User: Which surface of NrdI, a protein from Bacillota, does this 90-residue minibinder cover?

Target: MKIVYDSRTGLGKQFAQGLGYSCQSVDETLDTMCILVTRNVGLGKIPKTTKQFIKDYSHLIKGIVVNGNKRYGRFYCGAGKQIEAEYGLSVIRRIEGSGTPADALFVKEFIKKVAE

Starting binder: MSKFAELFRYLSAIYDIIEAGGYEEYYDRYSDIFNKKIPPDDSKPPDSDPSPEVLREIIRLTKEFEAVARPEYRARVRRLVRLLEALLAQ

Expert: Mostly loops, around target residues T9, N40 to K45 and N69 to F75. They present exposed backbone, hydrophobic side chains and positive charges to two binder helices and a binder loop. All structures and outcomes here are computed predictions, not measurements.

User: Binder S12, in the first helix, hydrogen-bonds to target R74 through both side chain and backbone. What's the binding outcome of S12A?

Expert: A predicted reduction. The variant cannot be placed reliably on the target, so its contacts are unknown. Alanine lacks the hydroxyl, which probably costs a bond to R74.

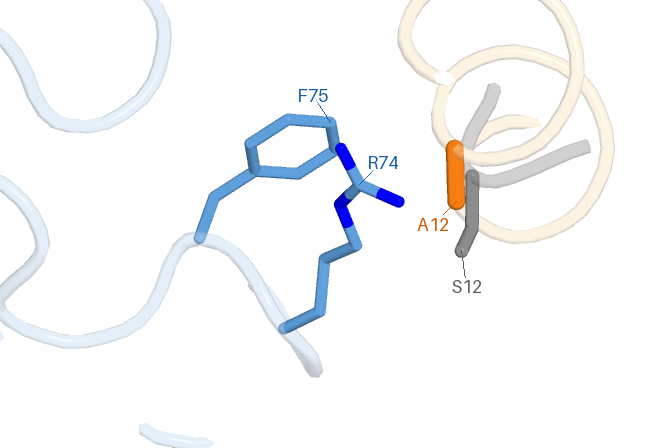
S12A beside target R74 and F75, with the old side chain gray, the new one orange and target residues blue. Dashes in these pictures mark polar contacts in a single prediction; the discussion ignores those that don't recur across predictions.

User: Binder S31, in the second helix, lies against target G42 and hydrogen-bonds to the backbone of L43. Rate S31L as a modification.

Expert: Very harmful, the prediction says, and no dependable arrangement emerges. Leucine is probably too bulky for a spot so close to the target's backbone.

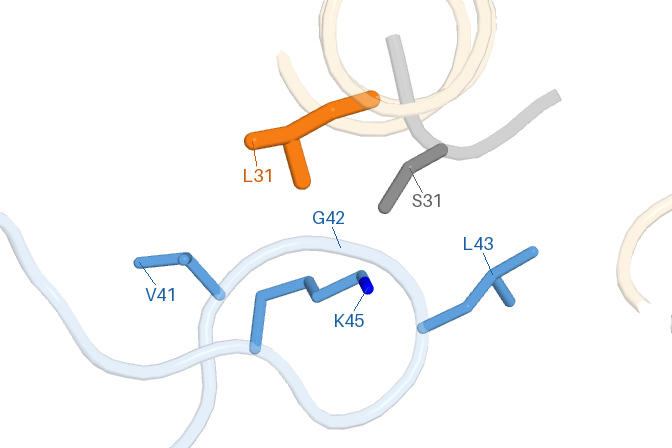
S31L beside target V41, G42, L43 and K45.

User: Binder A5, in the first helix, has no consistent partner, while N35, in the second, hydrogen-bonds to the backbone of target G42. Does A5D/N35E strengthen binding?

Expert: Yes, predicted binding strengthens, making this the best design so far. D5 forms a salt bridge with target R71, and E35 rests against target V41. Binder S2 also bonds to R71 and binder S31 meets target K45, while binder D41 loses a bond to the backbone of target N69. The new charge pair is a plausible cause, but neither substitution is tested alone.

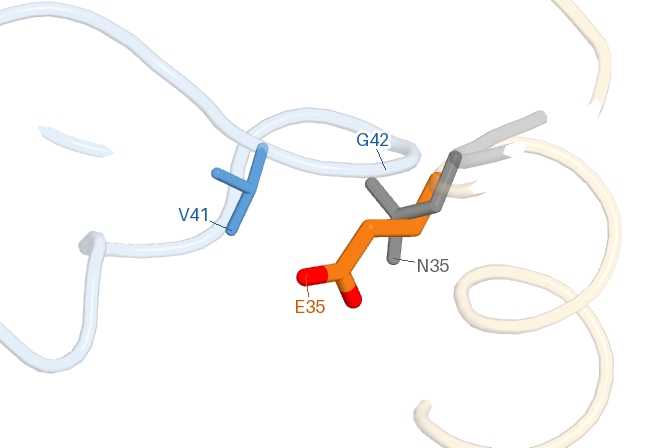
N35E beside target V41 and G42.

User: Binder D42, in the loop, now touches target R39 and N67. Does D42E hurt binding?

Expert: No, modelled binding is essentially unchanged, so D42 stays. Glutamate reaches target S7, hydrogen-bonds to R8 and T9 and forms a salt bridge with R39. Binder E19 pairs with target R74, while binder F8 leaves target F75. Keeping the negative charge may matter more than adding contacts.

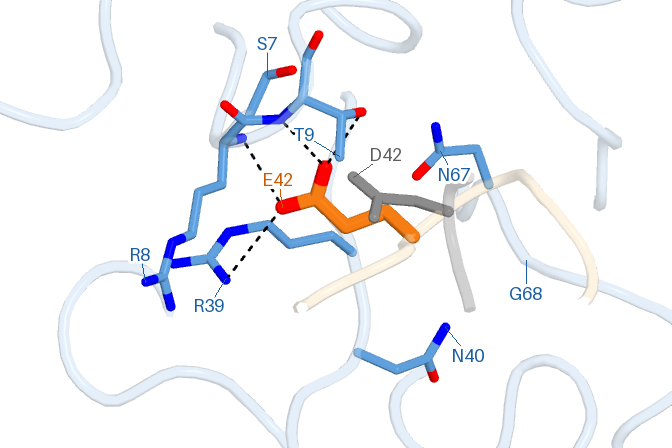
D42E among target S7, R8, T9, R39 and N67.

User: Binder E35 rests against target V41. What's the binding outcome of E35D?

Expert: No meaningful shift is predicted, and E35 stays. Aspartate still touches V41 and bonds to the backbone of target G42. Binder D41 regains its bond to target N69, but binder S31 parts from target K45. Either acid seems to fit.

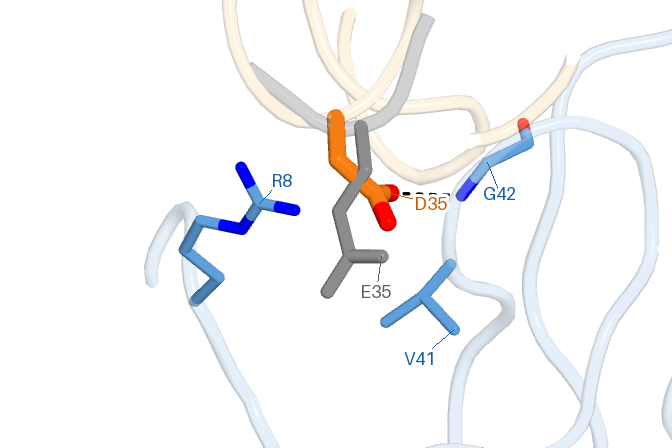
E35D beside target R8, V41 and G42.

User: Binder S31 bonds to the backbone of target L43 and touches K45. How would you rate S31D?

Expert: Most likely very harmful to binding, with no trustworthy pose predicted. Despite the nearby lysine, a larger, charged group may be hard to accommodate against this loop.

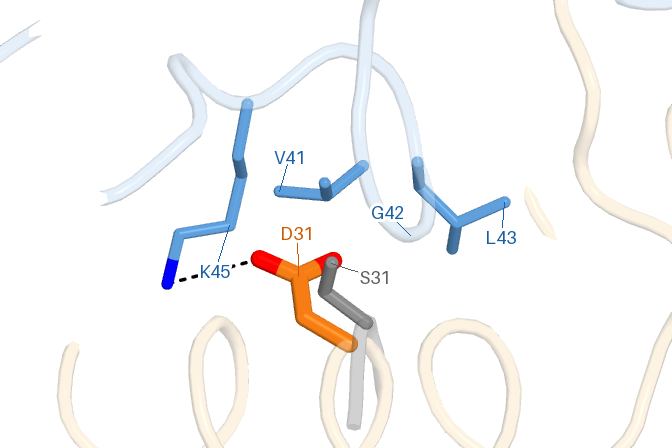
S31D beside target V41, G42, L43 and K45.

User: Threonine keeps a hydroxyl like the one binder S31 offers target L43. Does S31T strengthen binding?

Expert: No, predicted binding gets weaker. T31 touches target V41, G42 and K45 but loses the bond to L43, although binder E19 pairs with target R74. The extra methyl group may keep the hydroxyl from settling into place.

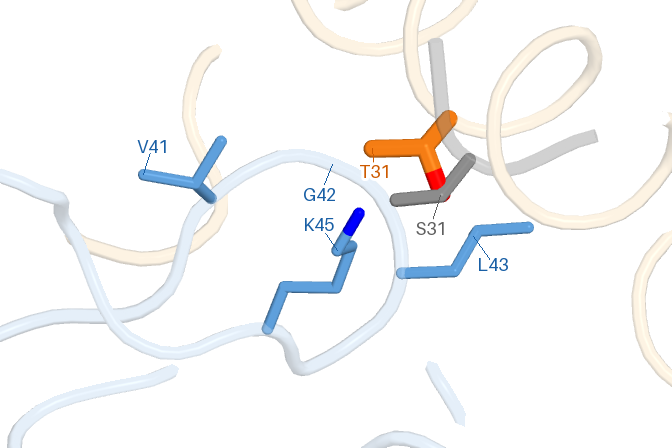
S31T beside target V41, G42, L43 and K45.

User: Binder Y30 only grazes target L43, while neighboring S31 engages L43 and K45. Does Y30L/S31M hurt binding?

Expert: Yes, predicted binding suffers badly, and the binder's placement becomes uncertain. Crowding by methionine would fit the other results at position 31, though losing the tyrosine may contribute.

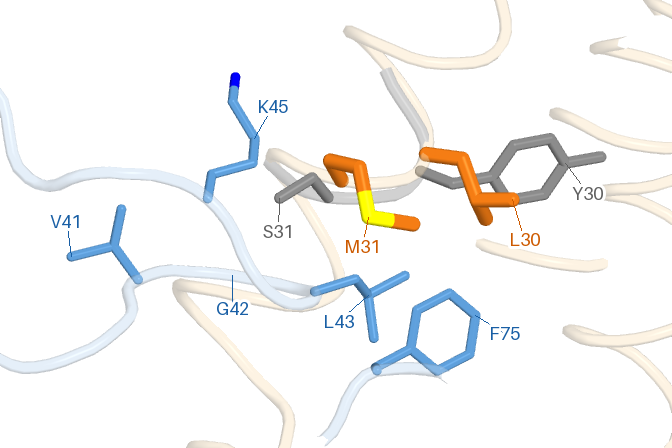
Y30L/S31M laid onto the earlier design's pose, near target G42, L43, K45 and F75.

User: Binder D16, in the first helix, forms a salt bridge with target R74, and binder loop residue P39 now has no lasting contact. What's the binding outcome of D16W/P39W?

Expert: A large predicted reduction, with no reliable complex to inspect. Removing the charge pair, loosening the loop or adding two bulky rings could each be responsible.

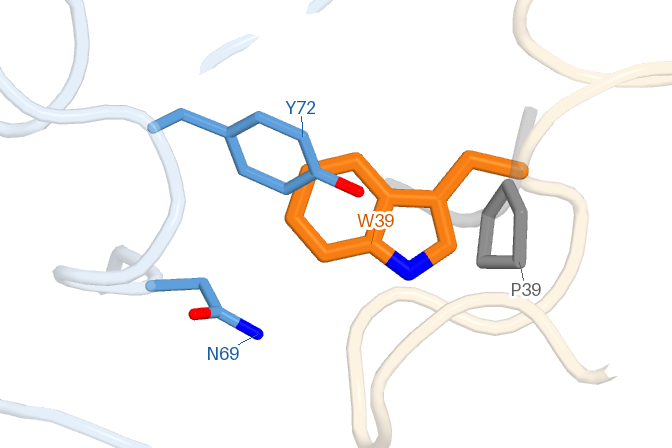
P39W beside target N69 and Y72.

User: Binder D28, in the second helix, forms a salt bridge with target K45, and binder D42 touches target R39 and N67. Rate D28W/D42S.

Expert: Harmful, according to the prediction. W28 lies against K45 without the charge pairing, and S42 touches target Y72. New links from binder E19, Y27 and D32 to target R74, Q82 and K45, respectively, do not compensate. Losing either acid could explain the decline.

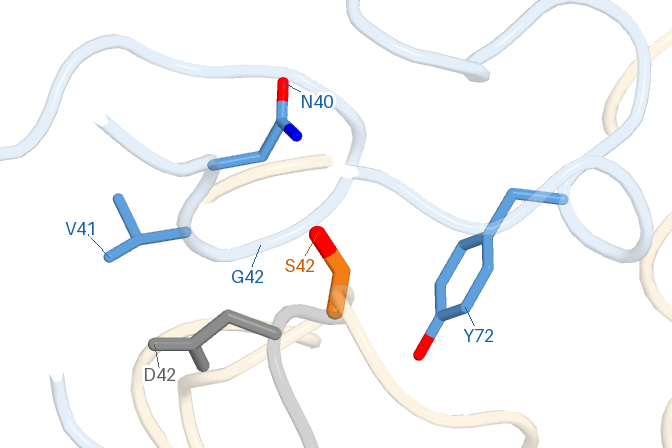
D42S near target N40, V41, G42 and Y72, with the old binder laid onto the new pose.

User: Binder P46, in the loop, hydrogen-bonds through its backbone to target R71. Does P46D strengthen binding?

Expert: No, computed binding stays about the same, and P46 is kept. The backbone bond persists, while binder F4, F8 and E19 pick up target R71, L43 and R74, respectively. The aspartate forms no salt bridge, which may be why it adds little.

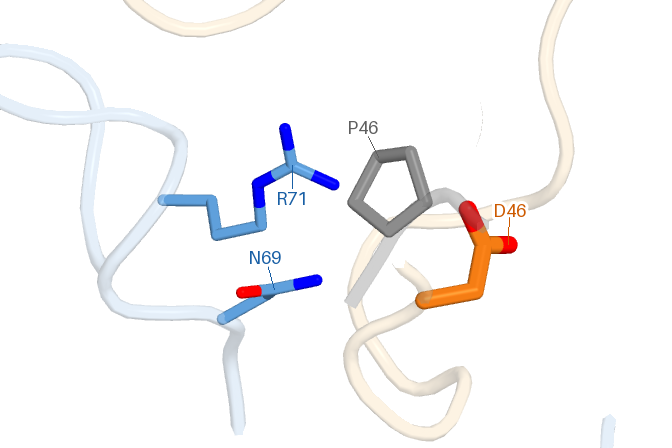
P46D beside target N69 and R71.

User: Does P46Q, at that same backbone contact with target R71, hurt binding?

Expert: No, predicted binding is essentially unchanged, so proline again stays. Q46 only brushes R71, but binder F4 meets target R71 and Y72, and binder F8 meets target L43. The side chain at position 46 appears to matter little.

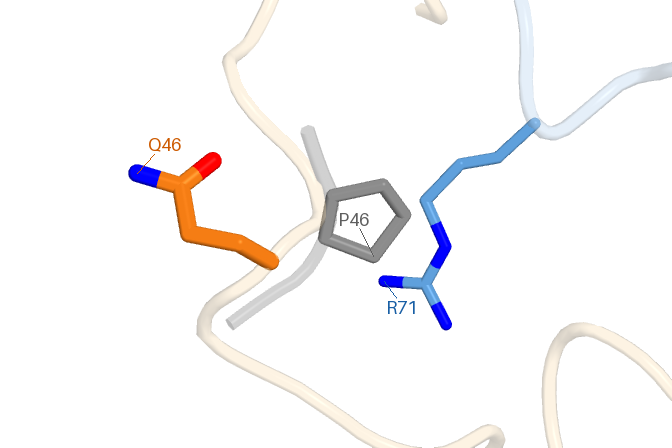
P46Q near target R71, with the old binder laid onto the new pose.

User: Binder F8, in the first helix, sits against target R71, Y72 and F75. What's the binding outcome of F8M?

Expert: A predicted improvement, which joins A5D/N35E in the best design so far. M8 keeps Y72 and F75, while binder F4 settles against R71 and Y72. Flexible methionine may fit the aromatic patch while leaving room for F4.

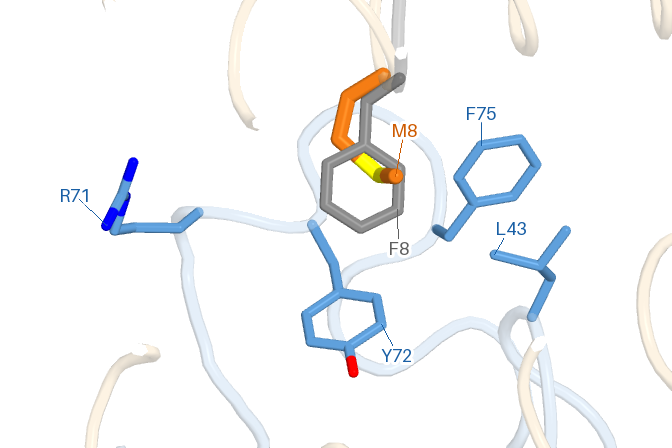
F8M among target L43, R71, Y72 and F75.

User: With M8 in place, binder S31 still bonds to target L43 and touches K45. Rate S31D in this setting.

Expert: Harmful in the prediction, though less severely than before. D31 keeps the bond to the L43 backbone, touches target G42 and forms a salt bridge with K45. These contacts don't explain the loss, but crowding or the cost of stripping water from a carboxylate might.

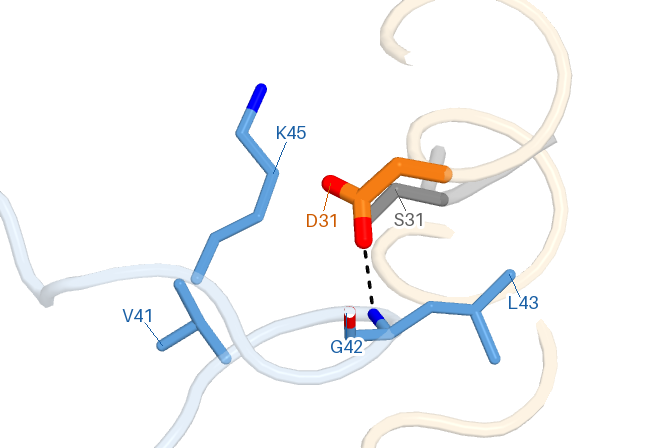
S31D beside target V41, G42, L43 and K45.

User: Binder D42 now touches target R39 and bonds through its backbone to target T9. Does D42Y strengthen binding?

Expert: No, binding is expected to weaken. Tyrosine lies against target N40, V41, G42, G68 and Y72 and bonds to the backbone from G42 to G44. Binder E19 gains target R74, but binder P46 loses its bond to target R71. This loop position may prefer an acid, however extensively a ring makes contact.

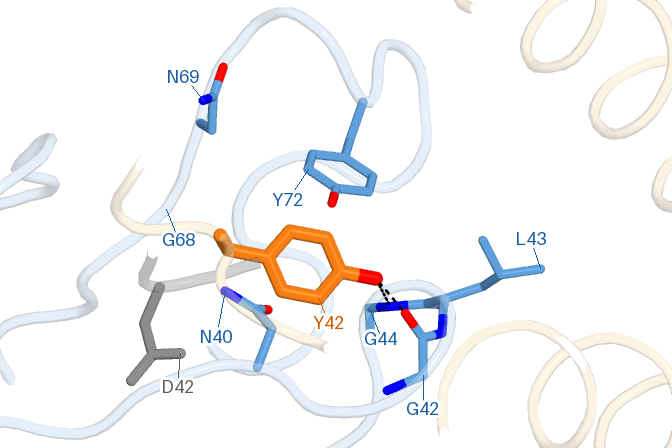
D42Y among target N40, G42, L43, G44, G68 and Y72.

User: Binder P45, in the loop, makes only glancing contact with target N69 and R71. Does P45L hurt binding?

Expert: No, modelled binding hardly moves, and P45 stays. Leucine rests on N69, and binder Y15 and E19 engage target R74. However, binder M8 loses target F75, and binder P46 no longer leans on R71. The gains and losses may cancel.

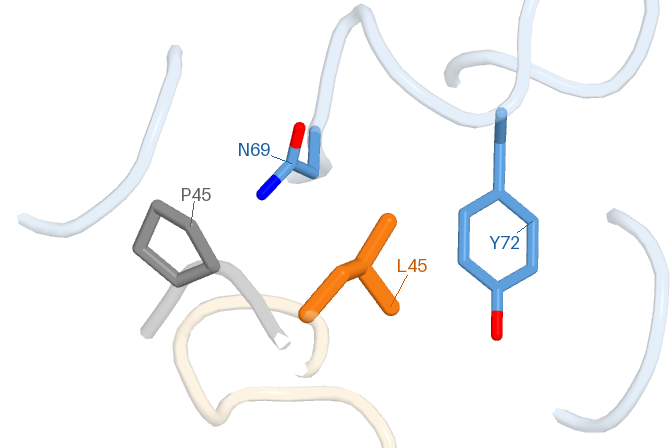
P45L near target N69 and Y72, with the old binder laid onto the new pose.

User: Binder D47, also in the loop, has no stable contact with the target. What's the binding outcome of D47P?

Expert: A predicted improvement, carried into the best design so far. P47 takes over from P46 the backbone bond to target R71. Binder D42 hydrogen-bonds to target T9 and N67, and binder E19 pairs with target R74. Proline restricts the backbone and may hold the loop in a suitable shape.

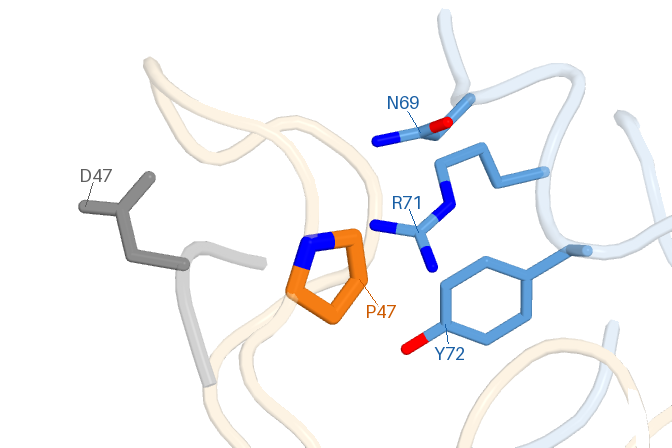
D47P near target N69, R71 and Y72, with the old binder laid onto the new pose.

User: Binder Y15, in the first helix, lies against target L43, R74 and F75. Rate Y15S.

Expert: Beneficial, by the prediction, so it is kept. Serine still touches R74 and F75, while binder Y27 now sits against L43 and F75. Removing one ring probably lets another, from the second helix, cover that hydrophobic patch.

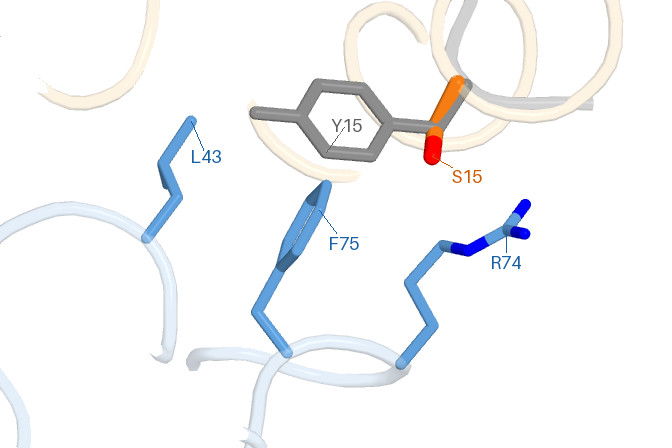
Y15S beside target L43, R74 and F75.

User: Which design comes out best overall?

Expert: The one carrying A5D/F8M/Y15S/N35E/D47P. Its predicted binding is far better than the starting design's, and its interface is modelled with confidence.

Final binder: MSKFDELMRYLSAISDIIEAGGYEEYYDRYSDIFEKKIPPDDSKPPPSDPSPEVLREIIRLTKEFEAVARPEYRARVRRLVRLLEALLAQ

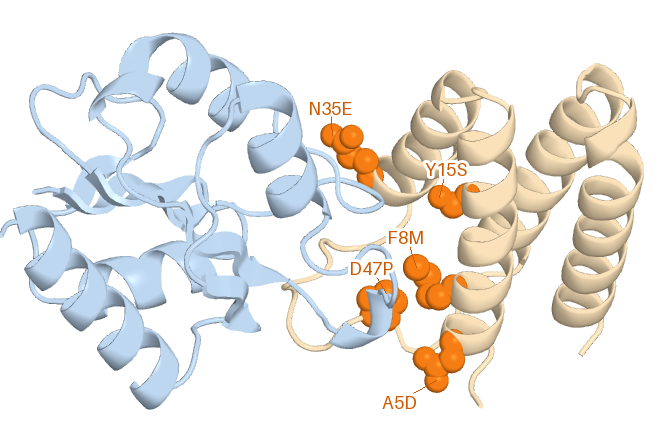
The final complex, with the target pale blue, the binder pale orange and side chains that differ from the start as orange spheres.

User: What does this target want from a binder?

Expert: The predictions favor a hydrophobic center edged with acids. Binder F4, M8, L11, Y27 and F34 cover the patch formed by target L43, Y72 and F75. Fit seems to count for more than bulk there, since methionine at 8 and serine at 15 outperform aromatic rings. Around it, binder D5 pairs with target R71, D16 and E19 with target R74, and D28 with target K45, though no variant isolates these pairs.

They also favor serine at binder positions 12 and 31, bonding to target R74 and the L43 backbone. In the binder loop, D41 bonds to target N40 and N69, an acid suits position 42, and proline suits 47. Position 35 accepts either acid, and 45 and 46 tolerate the substitutions tried.

The predictions argue against alanine at 12, tyrosine at 42, the combinations D16W/P39W and D28W/D42S, and, most consistently, side chains larger than serine at 31.